Q: A methionine sits on a strand at the heart of this site, surrounded by leucines and valines. It belongs to an AraC family transcriptional regulator from Klebsiella pneumoniae, possibly a single domain of it, and the binder is a 63-residue miniprotein.

Target: MRDALFDLCRRFADAHVDSSGVAVTPVPGITLVRALHPGDLQAAIARPLVAMLLQGRKSVTTGLASFDYGPGEAMVIAADVATTSQITEASQRFPYYALVLELDLAILRELQEAGPSRAG

Starting binder: DEFLAVPVRYIEGPRADGLEGVVLPFDRDIEVDDPDDPEEFARVVKEAFRRLAERYLRELAAR

How do they meet?

A: The binder lays a strand alongside target residues Ala74 to Ala78, while its two helices cover hydrophobic surface around that methionine, Met52, and toward Leu108. Every structure and outcome here is a computed estimate, plausible but unmeasured. Each candidate is compared with the reference, the best design so far.

Q: What happens with R15Y and F26P?

A: Predicted binding is weaker. The binder's loop residue Phe26 lies against target Leu5, Met52, Leu54 and their neighbors, and hydrogen-bonds to the Gly72 backbone. Proline, lacking both the aromatic ring and an amide hydrogen, only touches Gly72. Tyr15 loses arginine's hydrogen bond to target Ala78, and the binder moves. Either change could be responsible.

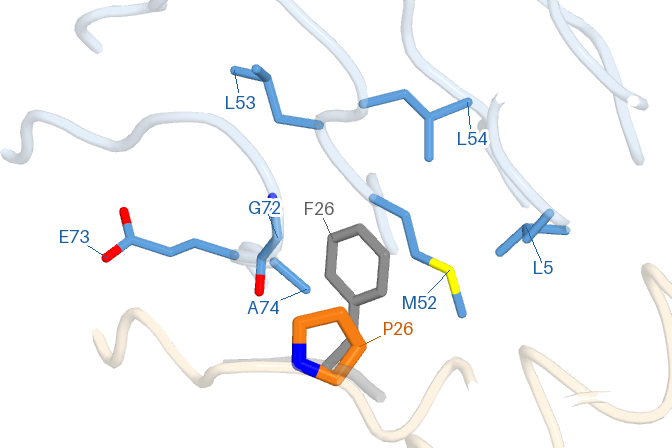
F26P near target Leu5, Met52, Leu54 and Gly72, with the old side chain gray, the new one orange and target residues blue. The close-ups each come from a single predicted structure, whose polar contacts are dashed; the text follows the consensus of the predictions, so the two can differ.

Q: And L19E with E54R?

A: Predicted binding is about the same. The binder's loop residue Leu19 only grazes target Ala78, and glutamate finds no lasting partner. Position 54, on the second helix, stays clear of the target with either charge.

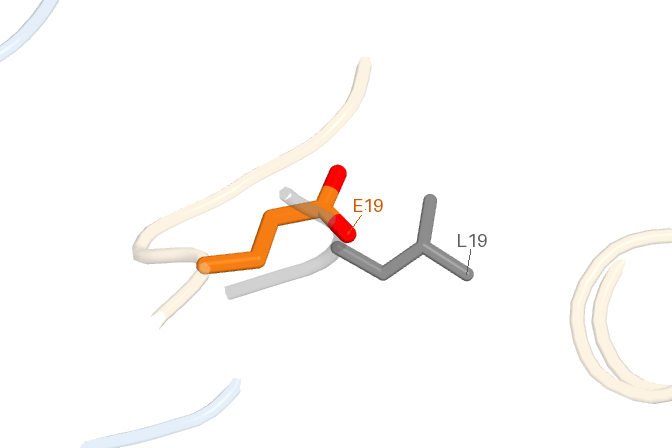
L19E, with the old binder overlaid on the new pose and no target residue close enough to draw.

Q: How do E2L and E20R fare?

A: They make no real difference to the prediction. Binder position 2 remains off the interface. Arg20 adds contact with target Ala79 and keeps the loop's backbone hydrogen bond to Ala78, which needs no particular side chain.

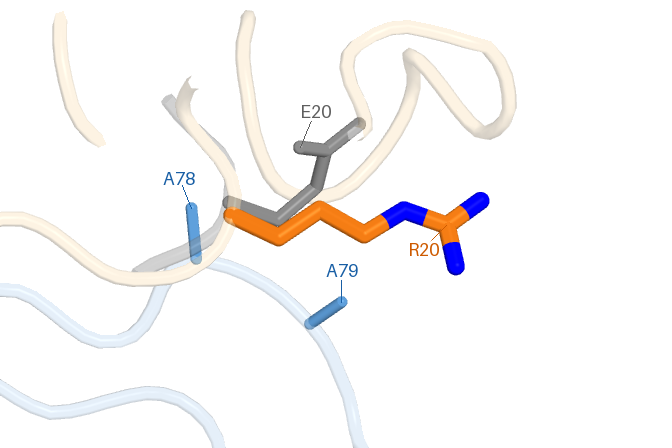
E20R beside target Ala78 and Ala79.

Q: What about V22D and L24P?

A: This is a poorer predicted binder. Val22 and Leu24 pair the binder's strand with the backbone of target Val76 and Ala74. Both links disappear, and the binder settles differently. Aspartate is a poor strand former and proline cannot donate a backbone hydrogen bond, so both may contribute.

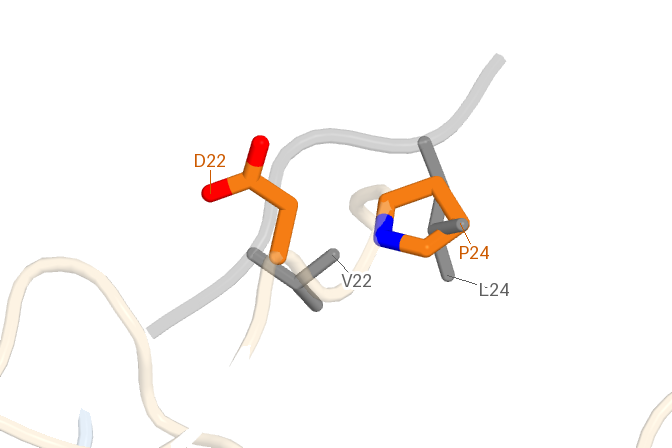
V22D and L24P, with the old binder overlaid on the new pose and no target residue close enough to draw.

Q: What do G21A and L52F do?

A: Predicted binding is stronger, and this candidate becomes the reference. On the binder's strand, Ala21 rests against target Phe67, which glycine only brushes. On the second helix, Phe52 keeps leucine's contacts with target Met52 and Ala74 and extends to Val50 and Val76. Fuller hydrophobic packing is a likely explanation, though the credit cannot be divided between the changes.

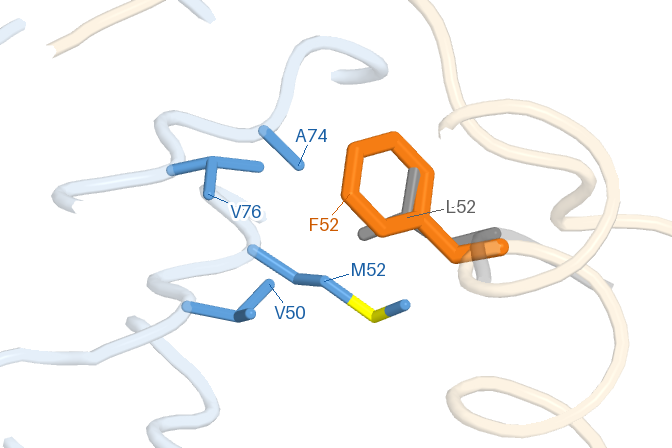
L52F among target Val50, Met52, Ala74 and Val76.

Q: From there, what does E20D do?

A: Predicted binding holds level. The shorter acid preserves both the backbone bond to target Ala78 and the contact with Val81.

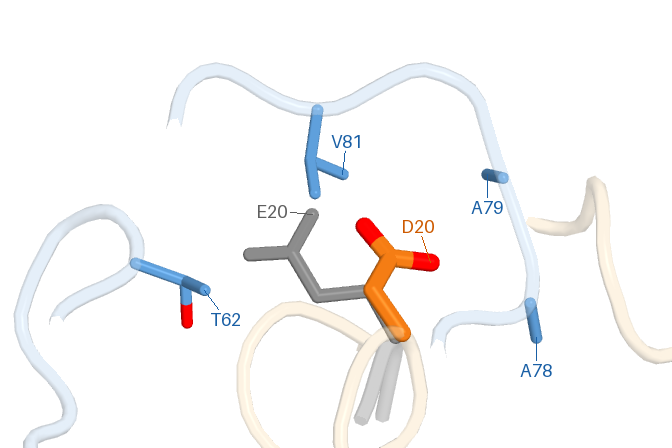
E20D near target Thr62, Ala78, Ala79 and Val81.

Q: And E12L, in the first helix?

A: The prediction is essentially unchanged. Glutamate has no persistent partner, whereas leucine reaches target Pro48, Leu103, Asp104 and Leu105. However, binder Tyr10 and Ile11 give up hydrophobic contacts, which may cancel the gain.

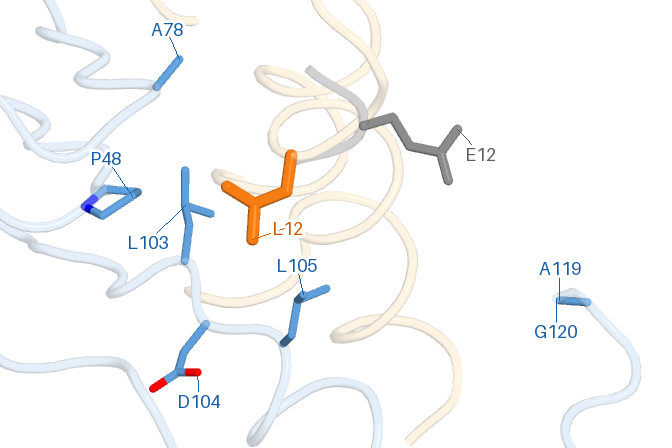
E12L near target Pro48, Leu103, Asp104 and Leu105.

Q: What comes of F26K with F41I?

A: Predicted binding is far weaker. Lys26 merely skims target Asp3 and Gly72, losing the ring's packing around Met52 and the backbone bond. Ile41, on the second helix, still meets target Leu8 and Phe12 but loses Thr25 and Leu32, and the binder repositions. A charged side chain probably suits position 26's hydrophobic surroundings badly, although neither change is tested alone.

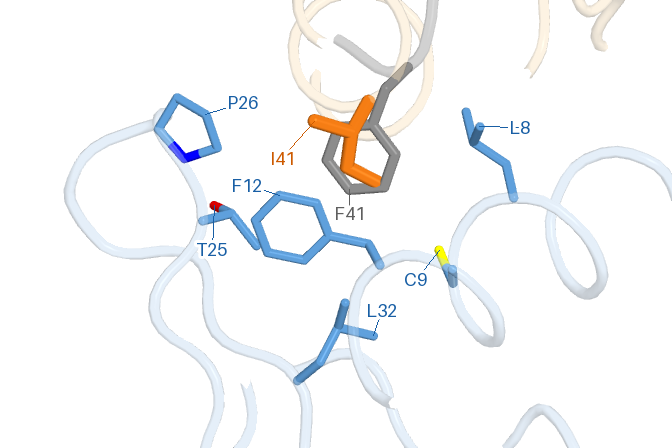
F41I among target Leu8, Cys9, Phe12, Thr25, Pro26 and Leu32.

Q: How about V23A?

A: It gives a poorer predicted binder. Valine on the binder's strand nestles against target Phe67, Tyr69, Glu73 and Met75, while alanine hardly reaches that patch. The branched side chain presumably supplies both packing and a preference for strand geometry.

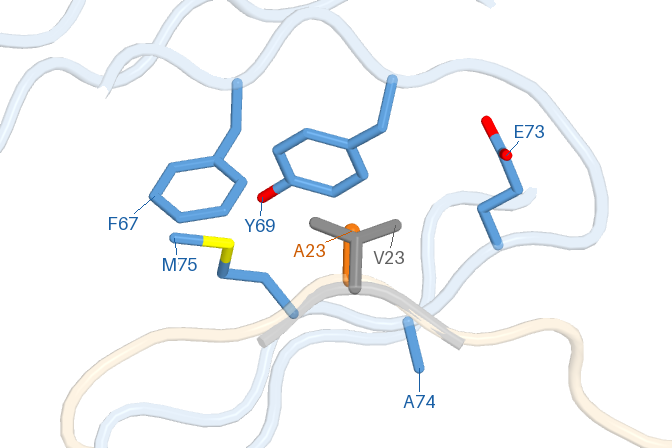
V23A beside target Phe67, Tyr69, Glu73, Ala74 and Met75.

Q: What does L4I do?

A: Predicted binding stays much as it is. Isoleucine in the first helix firms up leucine's faint contacts with target Leu108 and Leu111 and adds Gln112. Meanwhile binder Phe3 leaves target Val27 and Ile30, possibly an even trade.

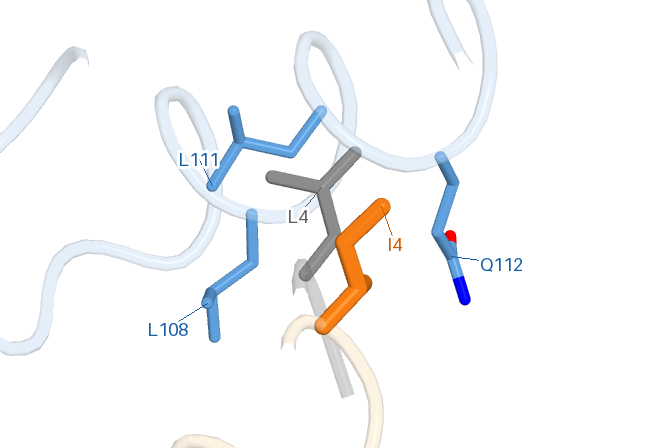
L4I beside target Leu108, Leu111 and Gln112.

Q: And E12D?

A: There is no appreciable change in predicted binding. Neither acid at binder position 12 engages the target consistently.

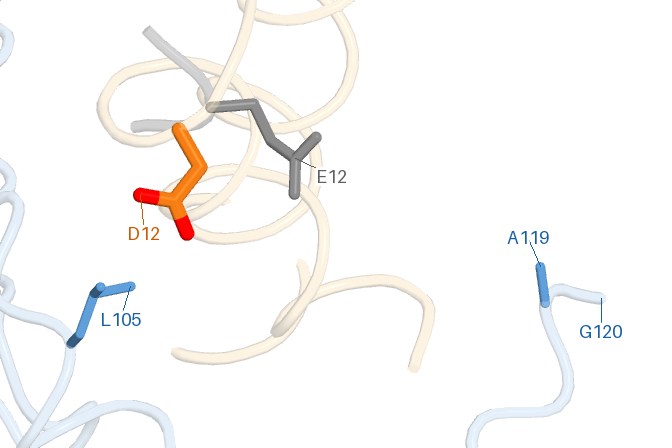
E12D near target Leu105, Ala119 and Gly120.

Q: What about F41L alone?

A: It is a comparable predicted binder. Leucine retains target Leu8, Phe12 and Thr25, and picks up Cys9 while losing Pro26 and Leu32. This pocket apparently does not require an aromatic ring. That casts more suspicion on Lys26 in the earlier pair, though isoleucine may behave differently from leucine.

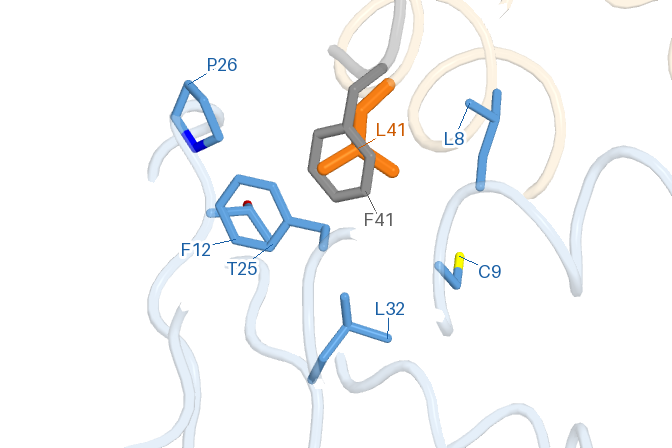
F41L among target Leu8, Cys9, Phe12, Thr25, Pro26 and Leu32.

Q: How does A48R turn out?

A: Predicted binding is weaker. Alanine on the second helix sits against target Met52, and arginine reaches Leu5 as well. The extra contact probably comes at the cost of crowding a bulky, charged group into a nonpolar spot. Binder Tyr10 also loses target Val50.

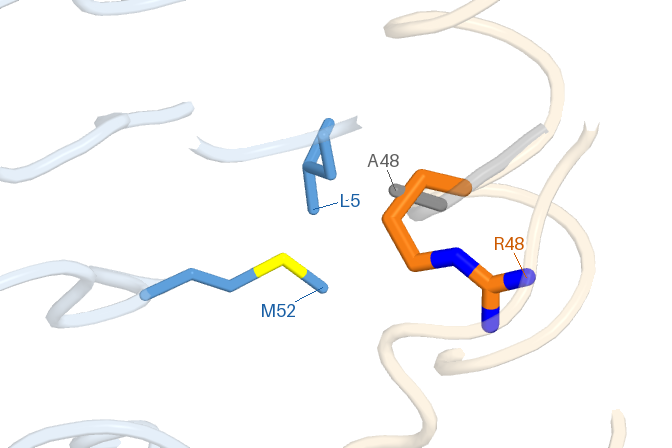
A48R beside target Leu5 and Met52.

Q: And A21I?

A: The prediction scarcely moves. Isoleucine extends beyond target Phe67 to Met75, Ile77 and Val81, while neighboring binder Val22 loses its packing against Val76. There seems to be room here, but no net reward for filling it.

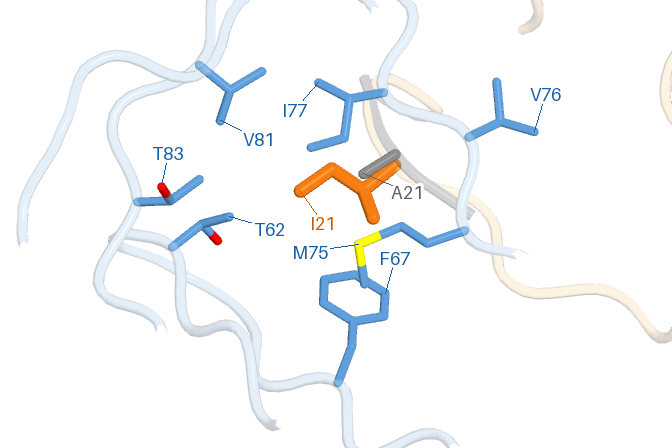
A21I near target Phe67, Met75, Ile77 and Val81.

Q: What if L4I comes with E20L?

A: Predicted binding is similar to the reference's. Binder Ile4 again settles against target Leu108, Leu111 and Gln112 as Phe3 loses its contacts. Leu20 lets go of target Val81 but maintains the backbone bond to Ala78.

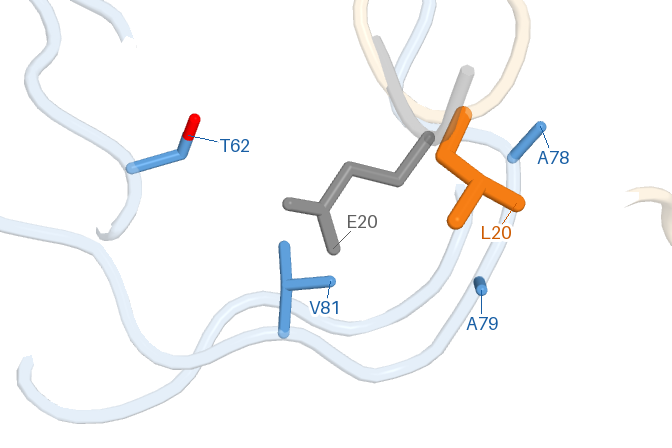
E20L near target Thr62, Ala78, Ala79 and Val81.

Q: What does V32M change?

A: Very little in predicted binding. The longer loop side chain touches target Leu8 as well as Ala4, while binder Phe41 loses target Leu32. Either hydrophobic residue appears adequate.

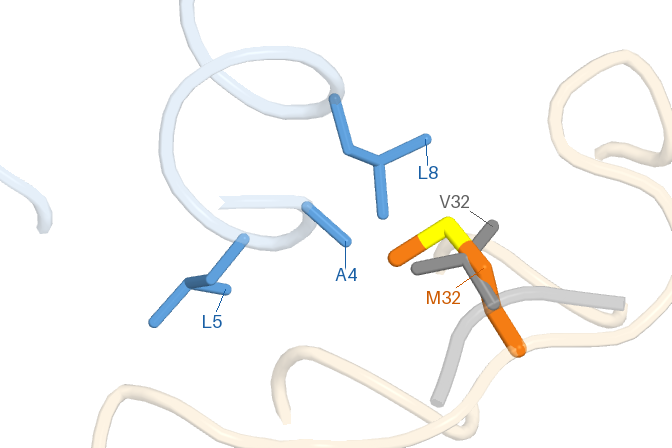
V32M near target Ala4, Leu5 and Leu8.

Q: And F41M with F49W?

A: The pair makes a poorer predicted binder. Met41 preserves most of phenylalanine's contacts. Binder Phe49, on the second helix, fits among target Ile30, Val50, Met52 and Leu99 to Leu101, but tryptophan retains only Leu101. The larger ring may not fit, though the methionine could also contribute.

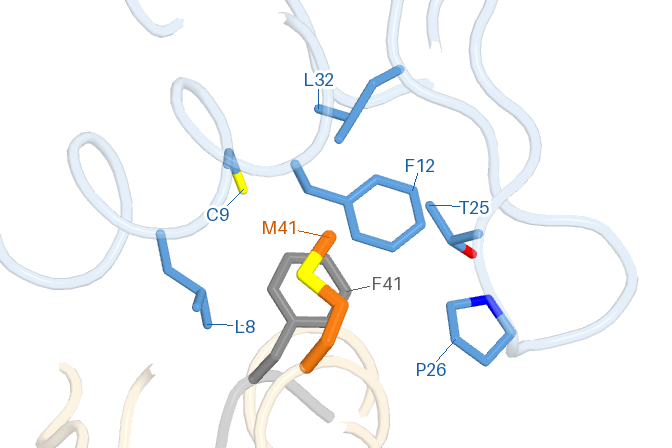
F41M among target Leu8, Cys9, Phe12, Thr25, Pro26 and Leu32.

Q: What happens with P7V?

A: Predicted binding is stronger, so this candidate becomes the reference. Proline in the first helix touches target Leu103 and Leu108. Valine meets Leu101 instead, and binder Tyr10 joins it there. Restoring a backbone amide hydrogen may let the helix sit more comfortably, but the contacts alone do not settle the reason.

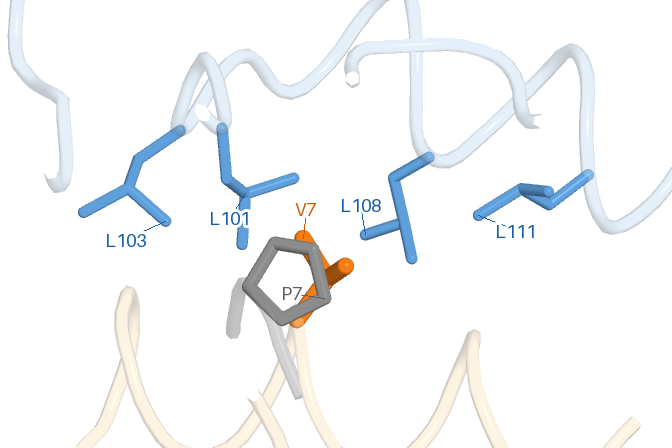
P7V near target Leu101, Leu103, Leu108 and Leu111.

Q: Which design is best overall?

A: The one carrying P7V, G21A and L52F, a far better predicted binder than the start, with a confidently modelled interface.

Final binder: DEFLAVVVRYIEGPRADGLEAVVLPFDRDIEVDDPDDPEEFARVVKEAFRRFAERYLRELAAR

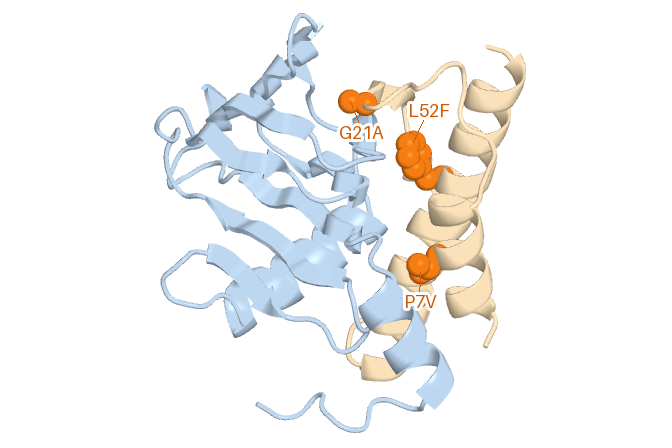
The final complex, with the target pale blue, the binder pale orange and side chains that differ from the start as orange spheres.

Q: What does this target want from a binder?

A: The predictions favor a paired strand flanked by well-fitted hydrophobic side chains. Binder positions 20, 22 and 24 make backbone bonds to target Ala78, Val76 and Ala74. Position 20 accepts varied side chains, while Val23 is favored over alanine against target Phe67 and Tyr69, and position 21 takes alanine or isoleucine.

Around target Met52, the favored arrangement is phenylalanine at binder positions 26, 49 and 52, with a small alanine at 48, although the evidence for those rings comes from paired changes. Position 41 takes phenylalanine or leucine against target Leu8 and Phe12, and valine is preferred to proline at 7, near target Leu101. Binder Arg28 and Asp36 supply salt bridges to target Asp3 and Arg11, but their importance is untested.

The predictions argue against arginine at binder position 48 and against trimming Val23. Less directly, they discourage proline or lysine at 26, aspartate at 22, proline at 24 and tryptophan at 49. Added contacts at 4, 12 or 32 bring no clear predicted gain, so the modelled preference is for a close hydrophobic fit in the center with the strand pairing intact.